The target is a glutaredoxin domain-containing protein from the Terrabacteria group.

Target sequence: MRKKWPEIIMYSRPLCSDCIRSKNFLENNHIPFKEINILENPSAKKDMKKINNGRESVPTIIINNNTVVIEPTNYELMAGITKELKITEQNN

Starting minibinder sequence: SRMERAWRAFKRDFLNAHPEVRAELDRQGVDYRQEDPSDETIYRILGVFVQRIWELDDDDPERAELLEGLHEHLARFARAAMARQ

Predicted starting complex, target first:
């Protein structure tokens, strides 16, 4: 395993078009991620609200437990991912 | 528009320097020559760059150079997209 994507966690809920857009982008580029449905997971909702300064905005995506993008365009999502890949490259 | 400027800079400064990516885009039928491509077209082009970075060995200096350039242009696209709001 020479290549490792940064760890990606997406907080989402059903019937969220922005969530579908981000999910499709990650899947189309074969980027693994974990999706957490905040309606089914109250502790995850609480964790997301800490990340969002008390808001419940979805999708909220955290990358390597460091970079957070909230309701991103695909450009912003991809930029967050490349930021974390650069950090990994610099630390190797 | 800021998006058009970001796209022109990406073509001039990054895409033109990578003929292997352009060849792959030609094989995919992606029109990278147009002056004002849709966001979807831009995403596909960026995805080909990501794939090339993924194909390079972790210790290849070209990988780090491509990643730096890609991220820089992504930041410009993201700012331009935000300005459309």
């Amino acid at each position: 395993m020479r290549k490792k994507w940064p760890e990606i966690i997406m907080y989402s809920r059903p019937l969220c078009s922005d969530c579908i857009r981000s999910k499709n982008f990650l899947e189309n580029n074969h980027i693994p991620f974990k999706e957490i449905n905040i309606l089914e997971n109250p502790s995850a909702k609480k964790d997301m609200k800490k990340i969002n300064n008390g808001r419940e905005s979805v999708p909220t995506i955290i990358i390597n437990n460091n970079t957070v993008v909230i309701e991103p365009t695909n450009y912003e999502l991809m930029a967050g991912i490349t930021k974390e890949l650069k950090i990994t490259e610099q630390n190797n | 528009s800021r998006m058009e400027r970001a796209w022109r800079a990406f073509k001039r400064d990054f895409l033109n320097a990578h003929p292997e990516v352009r060849a792959e885009l030609d094989r995919q039928g992606v029109d990278y020559r147009q002056e004002d491509p849709s966001d979807e077209t831009i995403y596909r082009i960026l995805g080909v760059f990501v794939q090339r970075i993924w194909e390079l060995d972790d210790d290849d200096p070209e990988r780090a150079e491509l990643l730096e350039g890609l991220h820089e242009h992504l930041a410009r696209f993201a700012r331009a997209a935000m300005a459309r709001q």

Every structure and binding outcome described here is computed, and none comes from a measurement.

## Variant 1: L67I

L67I gives a better predicted binder and becomes the working design. In the binder's helix 4, leucine lies against target T82, L85 and K86. Isoleucine keeps the last two and trades T82 for E89. Both side chains are hydrophobic and equal in size, so the gain probably reflects a shape better suited to this stretch of target helix.

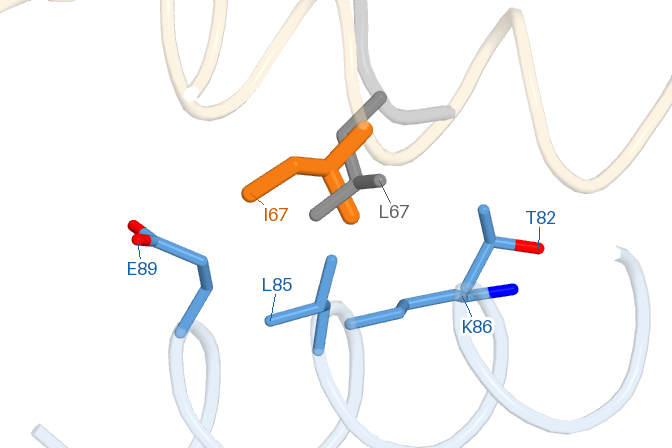
L67I beside target T82, L85, K86 and E89, with the old side chain in gray, the new one in orange and target residues in blue. Here and below, any dashes link polar atoms that lie close in one sampled model; the text counts only contacts that most of the models share.

## Variant 2: R63N

With R63N, the design is a far poorer predicted binder. R63, in helix 4, forms a salt bridge with target E89, whereas the variant cannot be placed reliably on the target. Asparagine has neither the charge nor the reach of arginine, which suggests that this pairing matters.

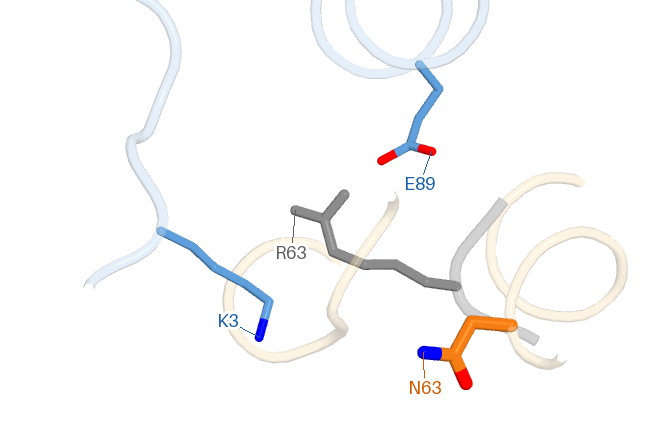
R63N laid onto the working design's pose, with target K3 and E89.

## Variant 3: H71D

H71D makes a poorer predicted binder. From helix 4, histidine rests on target A79, T82 and K83, hydrogen bonding to T82 and to the backbone of the other two. Aspartate contacts only target K86, and binder L74 and A78 also lose some packing. The new salt bridge to K86 apparently does not make up for the histidine's broader fit.

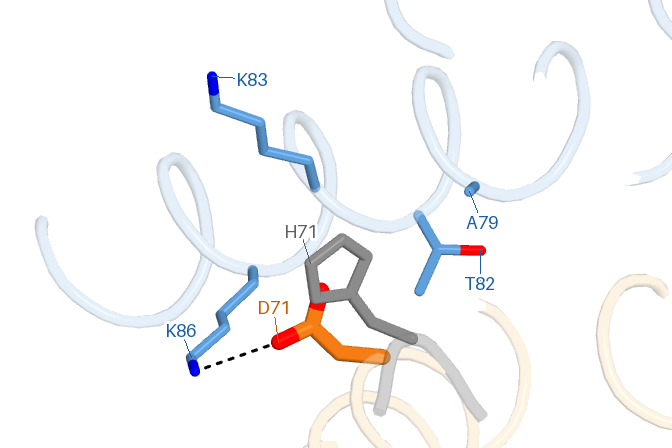
H71D among target A79, T82, K83 and K86.

## Variant 4: L56W

The L56W variant is a poorer predicted binder than the working design. L56 sits in a binder loop and makes a backbone hydrogen bond to target K3, while tryptophan finds no stable partner. Binder H71 also loses its hydrogen bond to target T82, and L74 its contact with target Y75, so the bulky ring may shift how the binder sits.

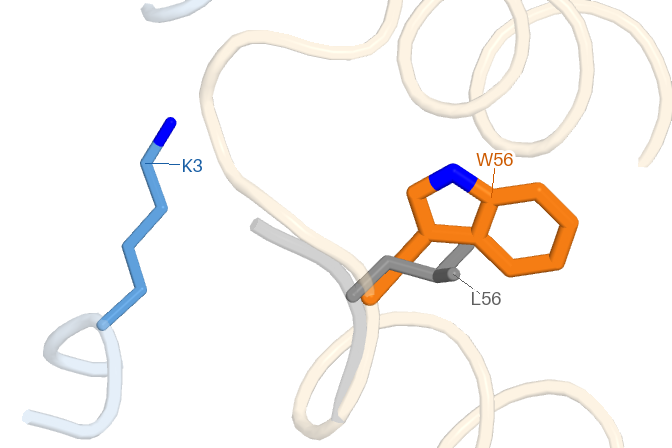
L56W near target K3.

## Variant 5: E55W

E55W also yields a poorer predicted binder. Either side chain at this helix 3 position only grazes target K3. Elsewhere, new contacts appear, including a salt bridge from binder D58 to target K3, but W54 leaves target K4 and I67 leaves target L85 and E89. The cost seems to be indirect.

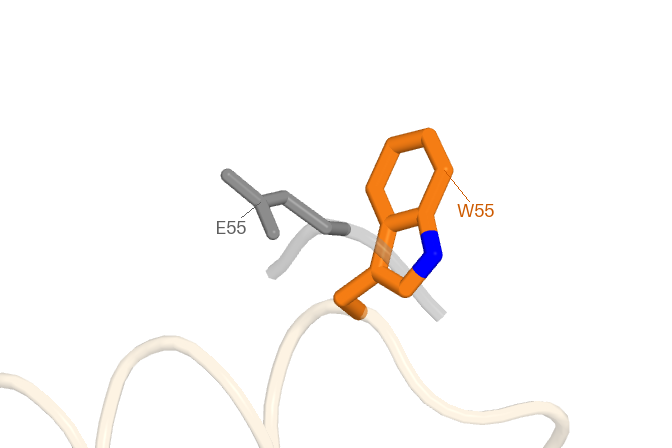
E55W, with no target residue near enough to be drawn.

## Variant 6: I53Q+R63Y

Together, I53Q+R63Y produce a far poorer predicted binder, with no dependable model of the complex. I53, in helix 3, has no persistent target contact to lose, whereas tyrosine at 63 cannot form the salt bridge to target E89. This agrees with R63N, although the polar glutamine may also contribute.

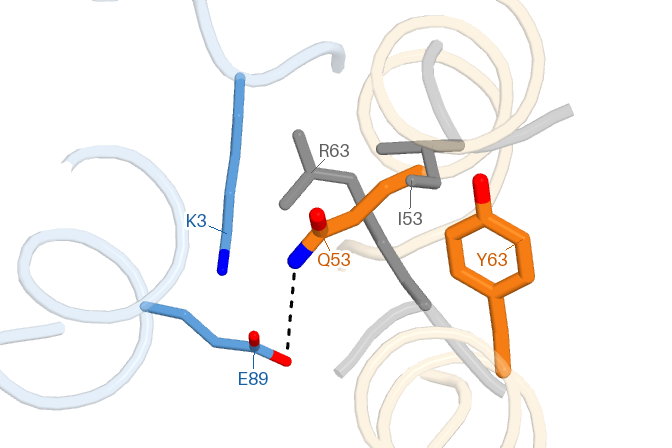
I53Q+R63Y with target K3 and E89.

## Variant 7: D58E

D58E leaves predicted binding about the same and is not kept. Aspartate in this binder loop brushes target K3 and E89, and the longer glutamate rests against target R2. The charge is preserved, and exchanging such peripheral contacts appears to matter little.

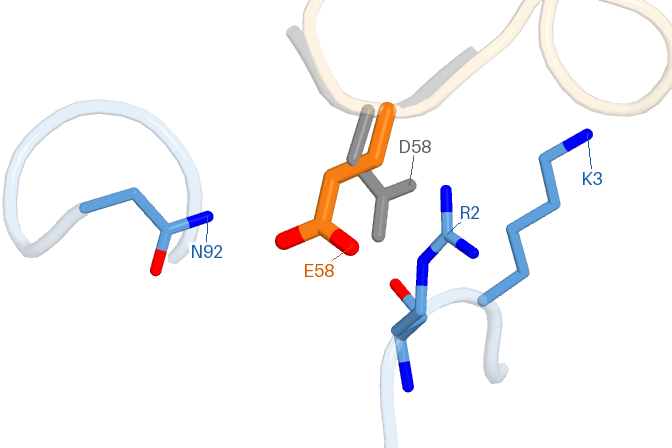
D58E with target R2, K3 and N92.

## Variant 8: Y43V

Y43V is a comparable predicted binder, so the working design stands. Valine at this helix 3 position meets the same target residues as tyrosine: F25, N74 and Y75. The aromatic ring and its hydroxyl therefore seem dispensable.

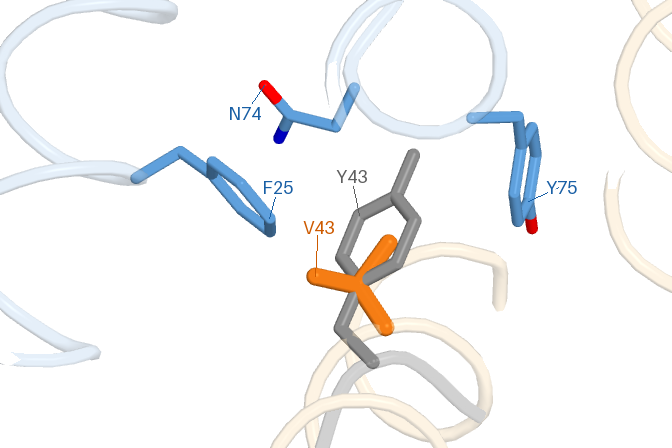
Y43V beside target F25, N74 and Y75.

## Variant 9: Y43N

Predicted binding is again essentially unchanged with Y43N, which is not carried forward. Asparagine retains target F25 but gives up N74 and Y75, and binder L46 loses contact with target M78. Position 43 appears to tolerate even a small polar side chain.

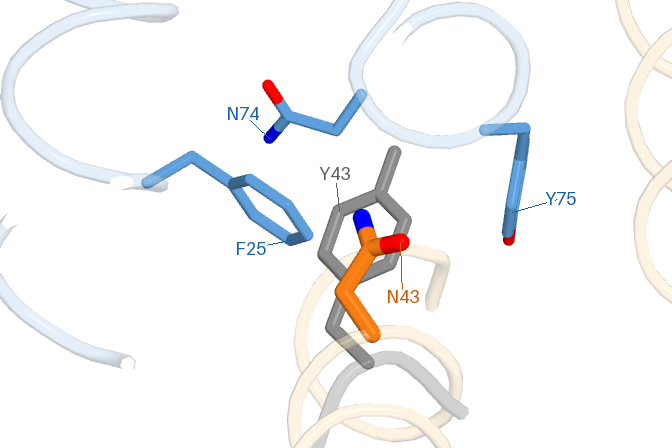
Y43N beside target F25, N74 and Y75.

## Variant 10: I67E+H71W

The I67E+H71W variant is a far poorer predicted binder, and its placement on the target is uncertain. Glutamate introduces a negative charge where isoleucine meets target L85, K86 and the acidic E89. Tryptophan adds bulk where histidine fits against target A79, T82 and K83. Either could disrupt the seating of helix 4, and their effects cannot be separated.

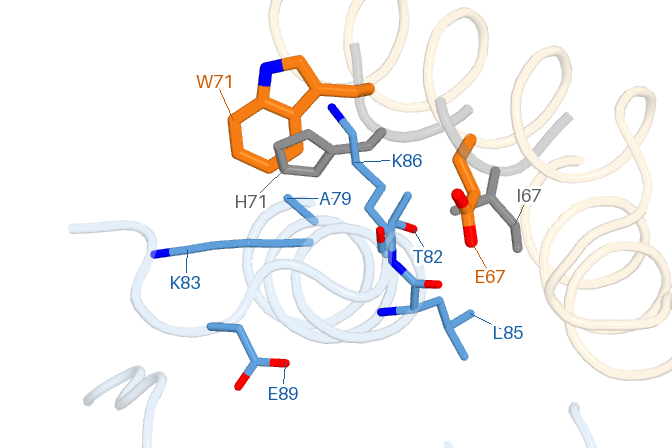
I67E+H71W with target A79, T82, K83, L85, K86 and E89.

## Variant 11: R63H+A78V

R63H+A78V gives a far poorer predicted binder, for which no credible bound arrangement emerges. Histidine, shorter and mostly neutral, is unlikely to preserve the salt bridge to target E89. Valine may crowd target Y75 and E76, which alanine contacts from helix 4. Losing R63 is damaging by itself in R63N, so little can be concluded about A78V.

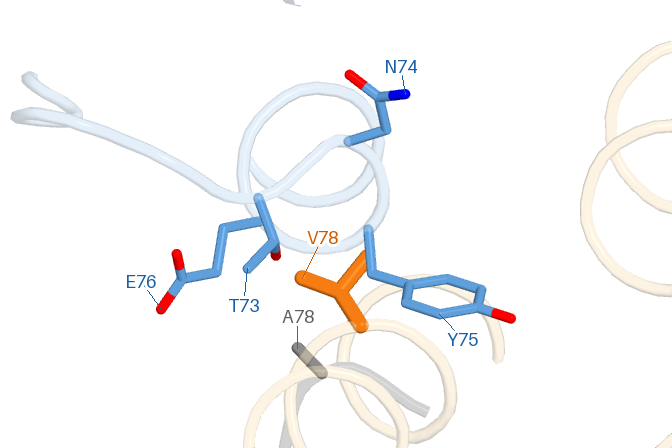
A78V laid onto the working design's pose, with target T73, N74, Y75 and E76.

## Variant 12: L46E

With L46E, the design is a far poorer predicted binder. Leucine projects from helix 3 onto target Y75 and M78, while the variant has no trustworthy docked position. A likely reason is the cost of stripping water from a carboxylate to bury it against these largely nonpolar side chains.

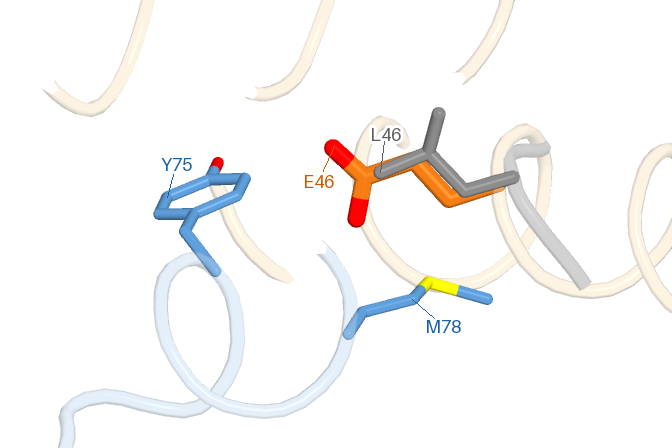
L46E laid onto the working design's pose, with target Y75 and M78.

## Variant 13: W54M

W54M is a better predicted binder and becomes the working design, which still carries L67I. Tryptophan in helix 3 lies across target K3, K4 and W5, and methionine keeps K4 and W5. A slimmer, flexible hydrophobic chain may settle more easily against this target loop, but the contacts alone do not explain the gain.

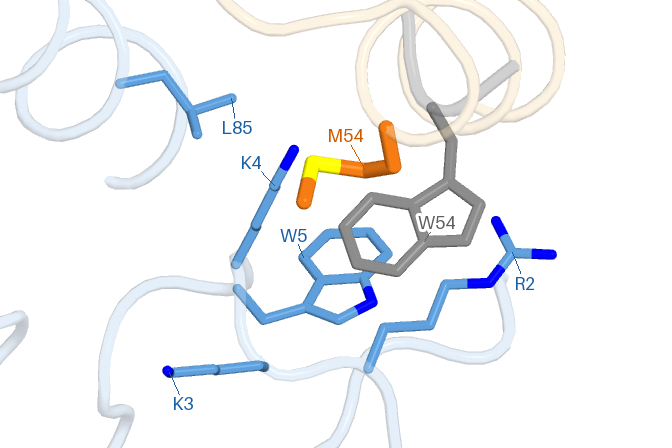
W54M with target R2, K3, K4, W5 and L85.

## Variant 14: Y43L+M82R

Y43L+M82R makes a better predicted binder, and both changes enter the working design. Leucine keeps target N74 and Y75 but releases F25. In helix 4, methionine scarcely reaches target E76, whereas arginine lies against it, forms a salt bridge with it and hydrogen bonds to the backbone of target E71. Meanwhile, binder H71 gains target K86 and loses its hydrogen bonds to A79 and T82, so those bonds appear inessential. Arginine suits this acidic patch, but neither change can be credited alone.

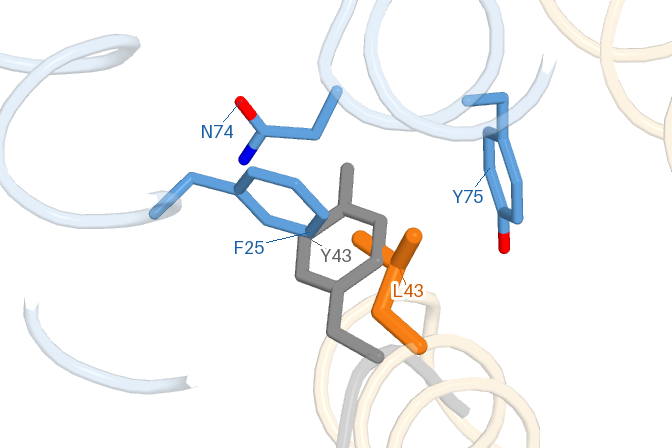
Y43L beside target F25, N74 and Y75.

## Variant 15: L46W

L46W results in a far poorer predicted binder. Tryptophan keeps target M78, reaches F25, I31 and I81, and hydrogen bonds to T82, but it abandons Y75. Binder V50 also loses target M78, and L70 loses target T82. The large ring plausibly gains its contacts by displacing its neighbours. Taken with L46E, this suggests that both size and hydrophobicity matter here.

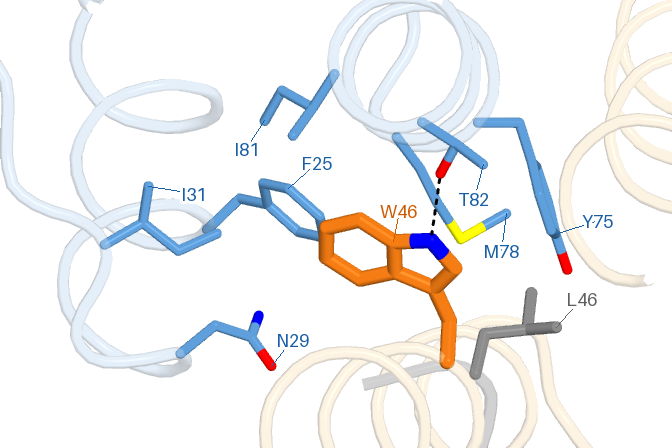
L46W among target F25, N29, I31, Y75, M78, I81 and T82.

## Variant 16: R82V

R82V is about as good a predicted binder as the working design, which keeps its arginine. Valine still touches target E76 but forms neither the salt bridge nor the hydrogen bond to target E71. Their loss costs little, which cautions against attributing the gain from Y43L+M82R to those polar contacts.

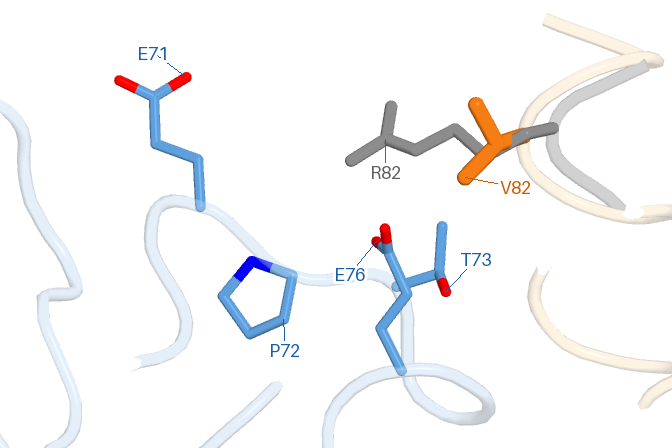
R82V with target E71, P72, T73 and E76.

## The resulting design

The best design overall is variant 14, which carries Y43L+W54M+L67I+M82R. It is a far better predicted binder than the starting design, and its interface is modelled with confidence.

Final sequence: SRMERAWRAFKRDFLNAHPEVRAELDRQGVDYRQEDPSDETILRILGVFVQRIMELDDDDPERAELIEGLHEHLARFARAARARQ

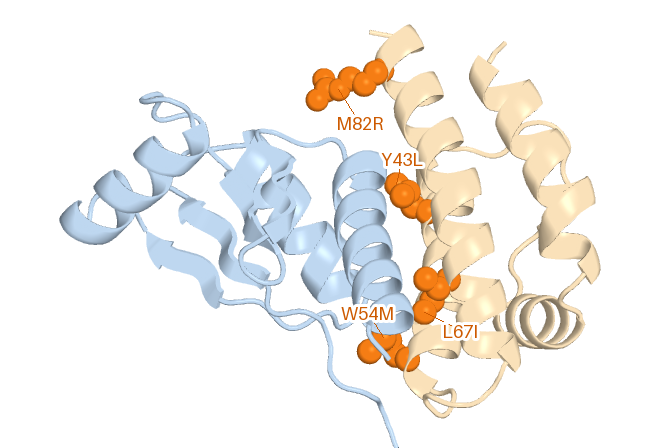
The whole final complex, with the target in pale blue, the binder in pale orange and the side chains that differ from the start as orange spheres.

## What the target wants from a binder

The predictions favor a binder whose helices 3 and 4 cover the target helix running from N74 to E89, along with the loop at K3 to W5. Target Y75 is surrounded by binder M3, D39, I42, L43, L46, F77, A78 and A81, with D39 supplying a hydrogen bond. Binder V50, L70 and L74 extend this surface over target W5, M78, A79 and T82, and E68 pairs with target K86, although most of these binder positions are untested.

Among the binder positions varied, the predictions favor medium-sized hydrophobic side chains at three: leucine at 46, methionine at 54 and isoleucine at 67. They also favor arginine at 63, opposite target E89, and histidine over aspartate at 71. Positions 43 and 82 are more permissive, with leucine and arginine doing well together and valine serving about equally at 82. The changes to avoid, on this computed evidence, are a negative charge or a bulky ring at 46, loss of the arginine at 63, and tryptophan at the peripheral positions 55 and 56.